Biochemist: This site on a bacterial RES domain-containing protein mixes greasy helical side chains with exposed backbone and charged residues. A binder has to cover the first without leaving the others short of polar partners. How does a nanobody manage that?

The target sequence is: MLVRVWRVVPAGHQAFDGEGTRPFGSRWVPKGLPAIYTSSTLSLAALEFFVHTDPDLLPAHLVAISADVPDDSIVREIALSGLPRTWRKIPAPAELQALGRSWIVAGKTMVLSVPSVVVPVERNYVLNPAHPEFHRIHTGEAQDFSFDPRMWKGKAGGANR

The starting nanobody is: EVQLVESGGGLVEAGGSLRLSCVASGLPLSLLAPAWFRQVPGQEREFVSHISSDGSSTYYADSVKGRFTISRDNAKNAMYLQMNELKPDDTAVYYCAADIGTSYRLTDPSDVAFWGQGTQVTVSS

Here is the predicted structure of the unmutated complex.
């Protein structure tokens, strides 16, 4: 089954190479390894970006980028029921990064489907850009993206026009 | 690092029983799609049995169906293969195998991410 995934990023950070997470790591992938985080819908991708963004530091230009995952054969799914009860903790339990490392090192698939911490009934898709067959994932053109200003009503002291 | 360690192999007379164990380390088995494979020298590894991450479904190669039972114990991070009514044709090295994924049925040896060292089962006539 073909899956379309989405990410929202600052326009200057459009590279589809996973280098943005390598220095720091992420919930599912330890530092030192590249990973690209995408979401099942553009709305989820926007929400994922939103929860990590200080409204005072919102980048002037955001873009939405789609990618097509060609079929299920390159995807492995982690079901919510298989996760430790602490999987949503901050910081994340070390097991999640151990899983991501093992998945990348084994190299059997390019895509790891995981629950979203923000909306657990929905899916995020972690991509391995270092996989030899990664070229099979095709990206669409970047599209301008902006949040509705009403999402930050309290930021402007409650003033709206 | 994921490691899988088999035990329980040995020599048994035809019609007898053995129980194989596989203990995982490095990751909880609940995050893996585990399976048993076996290999006769000079042949490719062949699928024997798989159990789902929650234990709710099992799958068996036709040659062992009704005689072998796969199970798991998440508290011990282990899975087991109960082998009853053993036949000389069951003689092989048995491997614990796993891939990443919780709803994935692991039946193709080329999809295996992690292999154990193997344990010999020999069934005498």
């Amino acid at each position: 089954m073909l899956v379309r995934v989405w990410r929202v990023v600052p326009a200057g950070h459009q590279a589809f190479d996973g280098e943005g997470t390598r220095p720091f790591g992420s919930r599912w992938v330890p530092k030192g390894l590249p990973a690209i985080y995408t979401s099942s819908t553009l709305s989820l991708a926007a929400l994922e970006f939103f929860v990590h963004t200080d409204p005072d530091l919102l980048p002037a230009h955001l873009v939405a980028i789609s990618a097509d995952v060609p079929d299920d054969s390159i995807v492995r799914e982690i079901a919510l029921s298989g996760l430790p009860r602490t999987w949503r903790k901050i910081p994340a339990p070390a097991e999640l990064q151990a899983l991501g490392r093992s998945w990348i090192v084994a190299g059997k698939t390019m895509v790891l489907s995981v629950p979203s911490v923000v909306v657990p009934v929905e899916r995020n898709y972690v991509l391995n850009p270092a996989h030899p067959e990664f070229h099979r994932i095709h990206t669409g053109e970047a599209q301008d993206f902006s949040f509705d200003p009403r999402m930050w009503k309290g930021k402007a002291g409650g003033a709206n026009r | 690092e994921v490691q899988l360690v088999e035990s329980g192999g040995g020599l048994v007379e035809a019609g007898g029983s053995l129980r194989l164990s596989c203990v995982a380390s490095g990751l909880p088995l609940s995050l893996l799609a585990p399976a048993w494979f076996r290999q006769v020298p000079g042949q490719e590894r062949e699928f024997v049995s798989h159990i789902s991450s929650d234990g709710s479904s099992t799958y068996y190669a036709d040659s062992v169906k009704g005689r072998f039972t796969i199970s798991r114990d998440n508290a011990k991070n282990a899975m087991y293969l109960q082998m009853n009514e053993l036949k000389p044709d069951d003689t092989a090295v048995y491997y614990c195998a796993a891939d990443i994924g919780t709803s994935y049925r692991l039946t193709d040896p080329s999809d295996v991410a992690f292999w154990g060292q193997g344990t010999q089962v020999t069934v005498s006539s």

Structural biologist: Every structure and binding outcome here is computed, not measured. Numbering is sequential along each chain, without an antibody scheme. Initially, the binder's CDR1 loop lies against target residues including Leu83, Glu95 and Leu99. Its CDR3 covers target Leu99 and Trp103, pairs with the backbone of target Glu77, and reaches target Arg76 and Lys108.

Biochemist: Will the target be bound less tightly after the binder edit p.Ser30Asp?

Structural biologist: Yes, less tightly, the prediction says. Ser30 in CDR1 hydrogen-bonds to the backbone of target Gly82, whereas aspartate only grazes that residue. Binder Thr102 also loses its packing against target Ile78. A negative charge may be unwelcome beside this backbone. The starting design remains the incumbent.

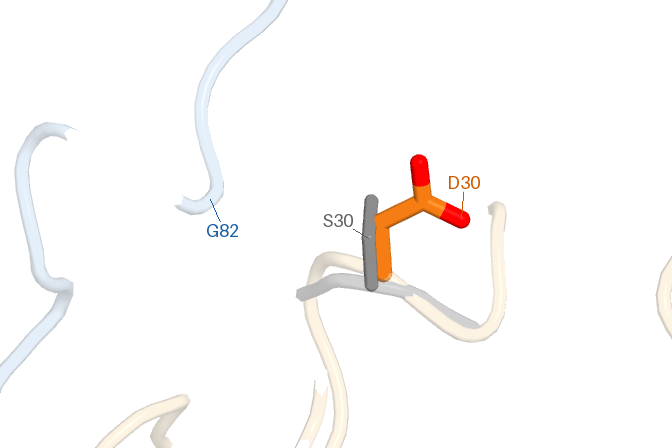
The edit p.Ser30Asp beside target Gly82, with the old side chain gray, the new one orange and target residues blue. In every panel, a dashed line is a polar contact in that particular model; only those that persist from model to model count as bonds in the text.

Biochemist: Would p.Phe114Val make a stronger or a weaker candidate?

Structural biologist: Weaker, as modelled, so phenylalanine stays. This CDR3 ring rests on target Ser102 and Ala106, while valine, apparently too short, finds no lasting contact. Contacts are gained and lost elsewhere, including a new salt bridge from binder Asp111 to target Arg76, without rescuing the candidate.

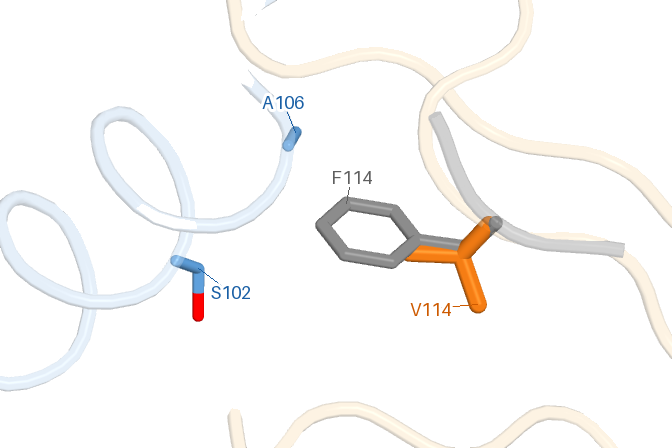
The edit p.Phe114Val with target Ser102 and Ala106.

Biochemist: Give a verdict on p.Tyr104Phe: tighter, looser or the same?

Structural biologist: Tighter, by prediction. Tyr104 in CDR3 lies against target Arg76 and hydrogen-bonds to it. Phenylalanine keeps the packing, so the hydroxyl seems dispensable. Binder Ile100 gains contact with target Ser102, binder Ser103 meets target Glu77, and binder Asp111 forms a salt bridge with Arg76, although binder Ser30 loses its hydrogen bond. This candidate becomes the incumbent.

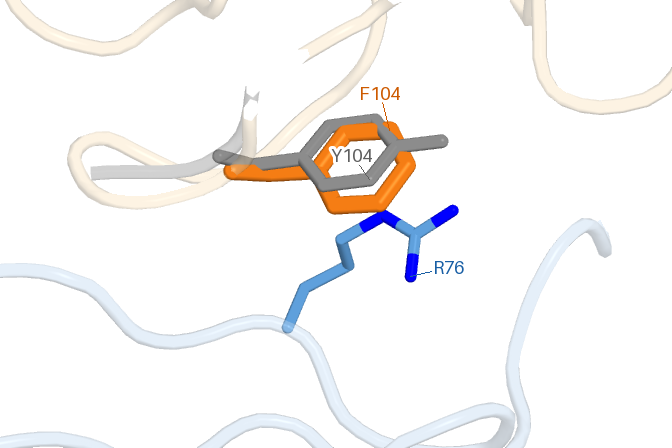
The edit p.Tyr104Phe with target Arg76.

Biochemist: Is binding diminished in the p.Leu31Phe candidate?

Structural biologist: No, predicted binding is about the same. Leu31 in CDR1 touches target Leu83 and Leu99, and phenylalanine also reaches target Pro84 and Glu95. However, the three contacts just gained by CDR3 disappear, perhaps cancelling the benefit. The incumbent keeps leucine.

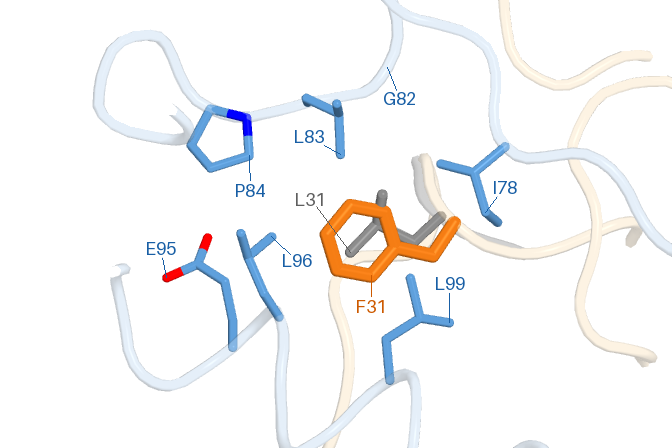
The edit p.Leu31Phe among target residues including Leu83, Pro84, Glu95 and Leu99.

Biochemist: How would you rate p.Ala113Pro for binding?

Structural biologist: Harmful, according to the prediction. Either residue at this CDR3 position touches target Lys108, but with proline, binder Thr102, Ser103 and Asp111 lose contacts along the target strand from Arg76 to Ile78. Proline's restricted backbone may shift the loop. Alanine stays.

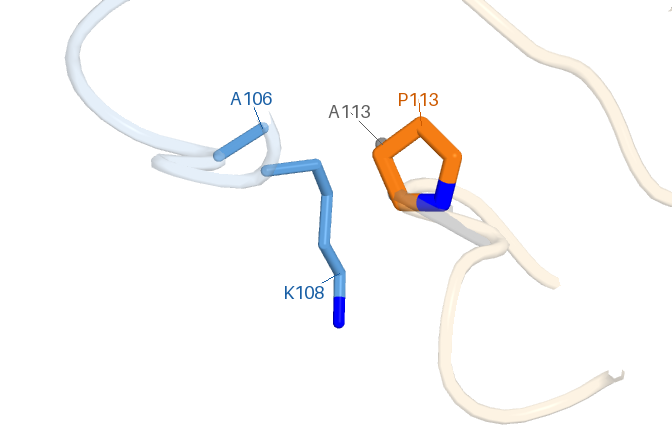
The edit p.Ala113Pro with target Ala106 and Lys108.

Biochemist: Will the target be held less tightly after p.Thr102Asn?

Structural biologist: No, more tightly, as computed. Asparagine preserves this CDR3 position's backbone pairing with target Glu77, its packing against target Ile78 and its hydrogen bond to the backbone of target Ala79. It gives up threonine's additional bond to Glu77 but nestles against Ala79. Binder Ser103 now bonds to the Glu77 backbone, and binder Ser30 regains its bond to target Gly82. The amide may seat the binder better along this exposed backbone. The edit joins the incumbent.

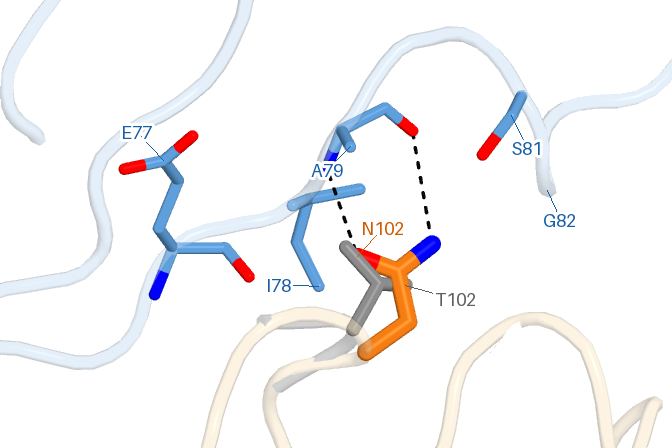
The edit p.Thr102Asn near target residues including Glu77, Ile78 and Ala79.

Biochemist: Would the p.Val112Glu candidate be stronger or weaker?

Structural biologist: Far weaker, the prediction suggests, and it is dropped. Val112 in CDR3 hydrogen-bonds through its backbone to target Lys108. Glutamate near lysine sounds attractive, but the candidate cannot be placed reliably on the target, so there are no contacts to explain the loss.

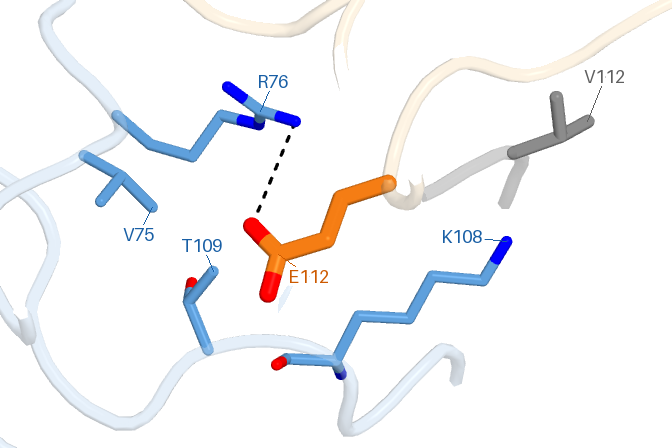
The edit p.Val112Glu with target Val75, Arg76, Lys108 and Thr109.

Biochemist: Tighter, looser or the same with p.Ala113Leu?

Structural biologist: Much looser, as modelled. In the incumbent, binder Ala113 only brushes target Ala106 and Lys108. Leucine presses against both, while binder Ile100 loses target Ser102. That hardly accounts for so large a drop, but together with proline it suggests that replacing alanine disturbs how CDR3 sits. Alanine is retained.

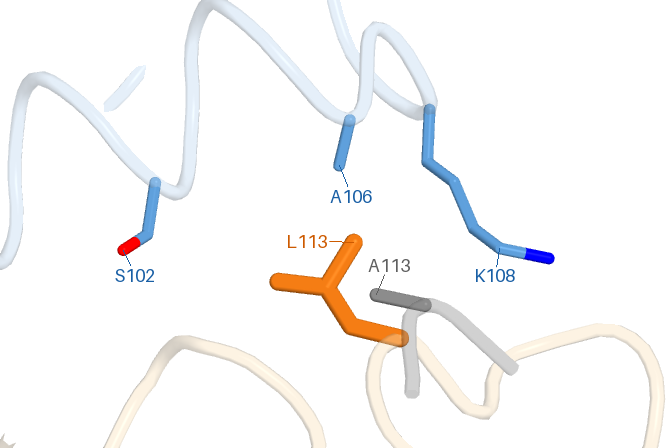
The edit p.Ala113Leu with target Ser102, Ala106 and Lys108.

Biochemist: Does p.Ile100Leu diminish binding?

Structural biologist: Yes, predicted binding falls sharply. Ile100 in CDR3 fits against Leu99, Ser102 and Trp103 on a target helix. Leucine keeps the last two but loses Leu99, as does binder Leu31. The two isomers are similarly greasy, so the position of the branch probably matters. Isoleucine stays.

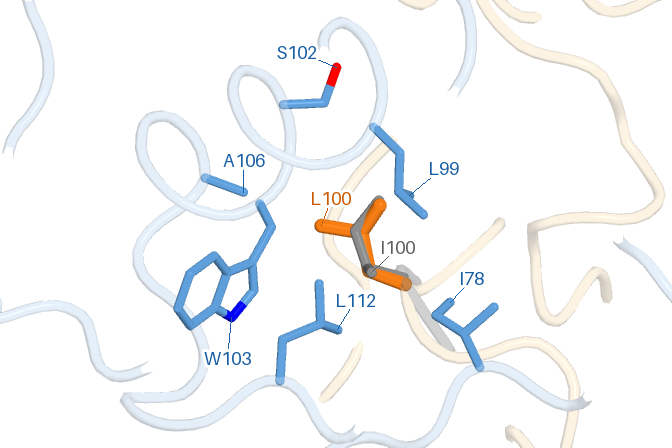
The edit p.Ile100Leu among target residues including Leu99, Ser102 and Trp103.

Biochemist: Rate p.Ser30Asn as a change to binding.

Structural biologist: Roughly neutral, by prediction, so serine remains. Asparagine stays against target Gly82 but loses the hydrogen bond to its backbone. That bond therefore looks dispensable, and aspartate's penalty may owe more to charge, though that edit sits in an earlier design.

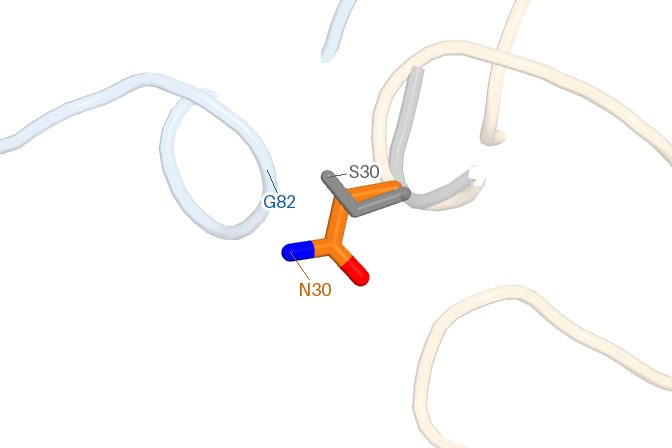
The edit p.Ser30Asn with target Gly82.

Biochemist: Will binding be less tight after p.Phe114Leu?

Structural biologist: Yes, it is expected to be far less tight. Binder Phe114 now touches target Ser102 and Ala106 only lightly. Leucine holds no stable contact, and binder Ser103 loses its bond to the backbone of target Glu77. The ring may support the loop more than its light contacts imply, and it is kept.

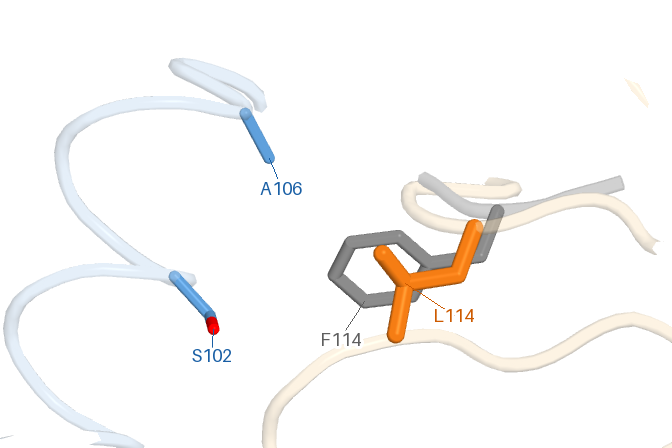
The edit p.Phe114Leu with target Ser102 and Ala106.

Biochemist: Is p.Phe114His a stronger or a weaker candidate?

Structural biologist: Weaker, as computed. Histidine replaces those light contacts with a hydrogen bond to target Ser102, which may not repay the cost of taking a polar ring out of water. Alongside valine and leucine, this suggests a preference for a large, nonpolar ring. The incumbent stands.

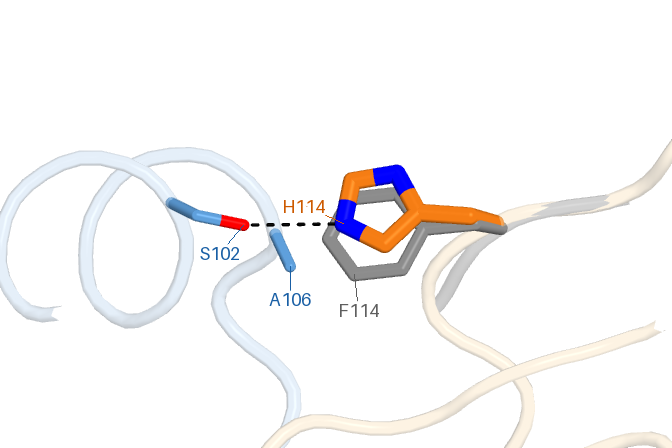
The edit p.Phe114His with target Ser102 and Ala106.

Biochemist: What is the verdict on p.Gly101Tyr?

Structural biologist: Far looser in the prediction. Gly101 in CDR3 skims target Arg76, Glu77 and Ile78. Tyrosine lies against target Arg76, Glu77, Thr109 and Leu112, and hydrogen-bonds to Thr109 and the backbone of target Val111. Yet binder Asn102 loses its backbone pairing with Glu77, and binder Leu31 trades target Leu99 for Glu95. Making room for a side chain seems to displace the loop. Glycine stays.

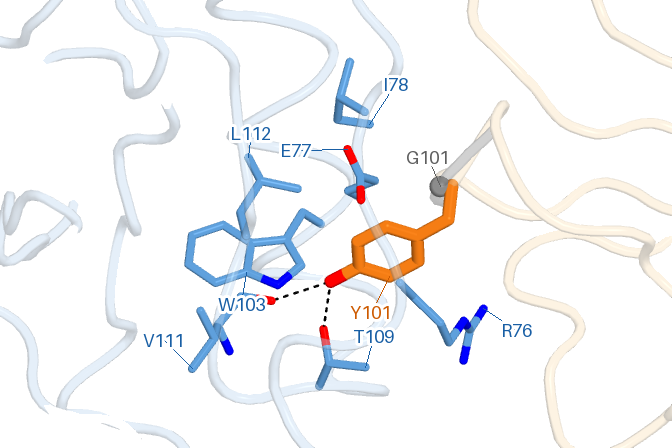
The edit p.Gly101Tyr among target residues including Arg76, Glu77, Thr109, Val111 and Leu112.

Biochemist: Is binding diminished with p.Asp99Glu?

Structural biologist: No, it is predicted to be enhanced. Asp99 in CDR3 forms a salt bridge with target Arg76. Glutamate keeps the bridge and also lies against both Arg76 and target Lys108. Its extra methylene plausibly lets the same charge fit these long, basic side chains more closely. This becomes the incumbent.

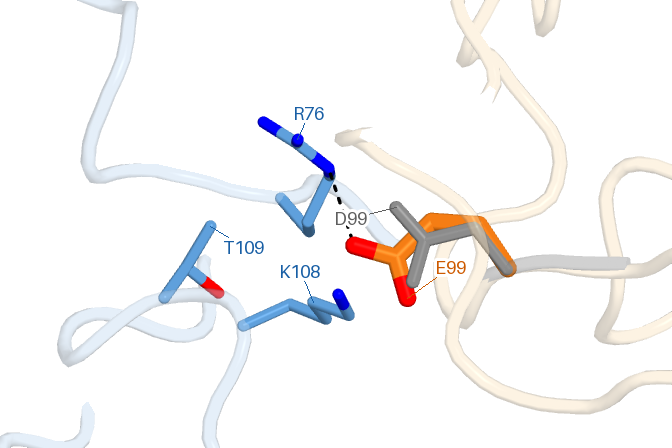
The edit p.Asp99Glu with target Arg76, Lys108 and Thr109.

Biochemist: How does p.Leu31Ser rate?

Structural biologist: Harmful to modelled binding. Binder Leu31 covers target Gly82, Leu83 and Leu99. Serine reaches only Leu99, and binder Ser30 loses its packing against Gly82. A small polar residue probably leaves this greasy patch poorly covered. Leucine is retained.

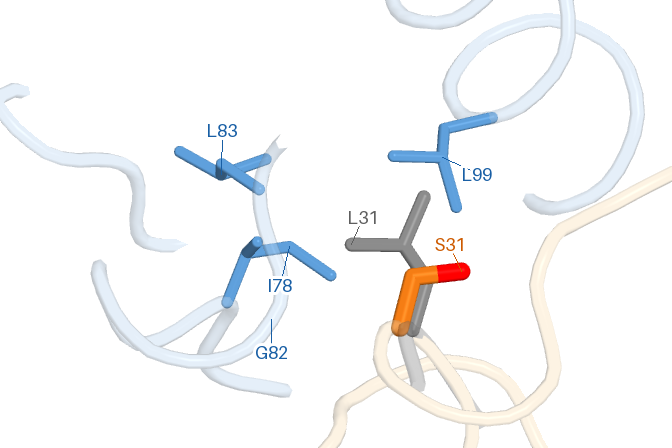
The edit p.Leu31Ser with target Ile78, Gly82, Leu83 and Leu99.

Biochemist: Will the target be bound less tightly after p.Gly101Val?

Structural biologist: Yes, far less tightly, by prediction. Glycine lies lightly along target Arg76 to Ile78, while valine yields no trustworthy arrangement of the complex to inspect. Since tyrosine also fares badly, the position likely needs glycine's small size or backbone freedom. The incumbent is unchanged.

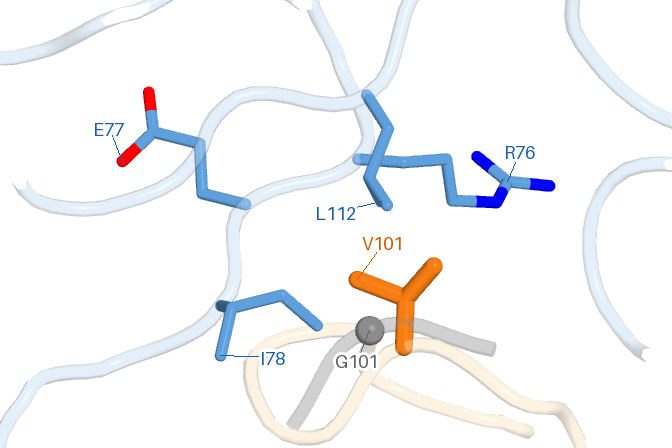
The edit p.Gly101Val with target Arg76, Glu77, Ile78 and Leu112.

Biochemist: Which design is best overall?

Structural biologist: The one carrying p.Tyr104Phe, p.Thr102Asn and p.Asp99Glu. It is predicted to bind far better than the start, with a confidently modelled interface.

Its sequence is: EVQLVESGGGLVEAGGSLRLSCVASGLPLSLLAPAWFRQVPGQEREFVSHISSDGSSTYYADSVKGRFTISRDNAKNAMYLQMNELKPDDTAVYYCAAEIGNSFRLTDPSDVAFWGQGTQVTVSS

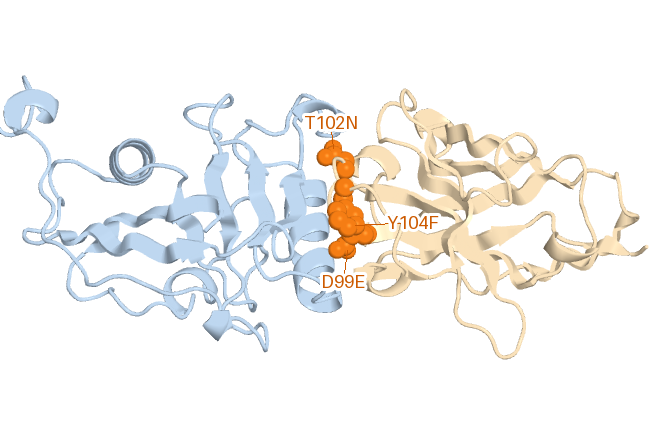
The whole final complex, with the target pale blue, the binder pale orange and the side chains changed by p.Asp99Glu, p.Thr102Asn and p.Tyr104Phe as orange spheres.

Biochemist: So what does this target want from a binder?

Structural biologist: Around target Arg76, the predictions favor acidic partners and a nonpolar ring, supplied by binder Glu99, Asp111 and Phe104. Along target Glu77 to Ala79, they favor binder Gly101 followed by Asn102, with the backbone pairing intact. Target Lys108 takes hydrogen bonds from the backbones of binder Ser110 and Val112.

Over the target's helical surface, they favor isoleucine at binder position 100, a sizeable hydrophobe such as leucine or phenylalanine at 31, and phenylalanine at 114. Binder Leu27 and Pro28 add packing, though no edit tests them, and binder position 30 accepts neutral serine or asparagine.

The predictions argue against aspartate at binder position 30, serine at 31, leucine at 100, bulk at 101, glutamate at 112, proline or leucine at 113, and smaller or more polar replacements at 114. Above all, they favor modest edits that preserve the fit of the neighbouring residues, since extra contacts at one position do not ensure a better design.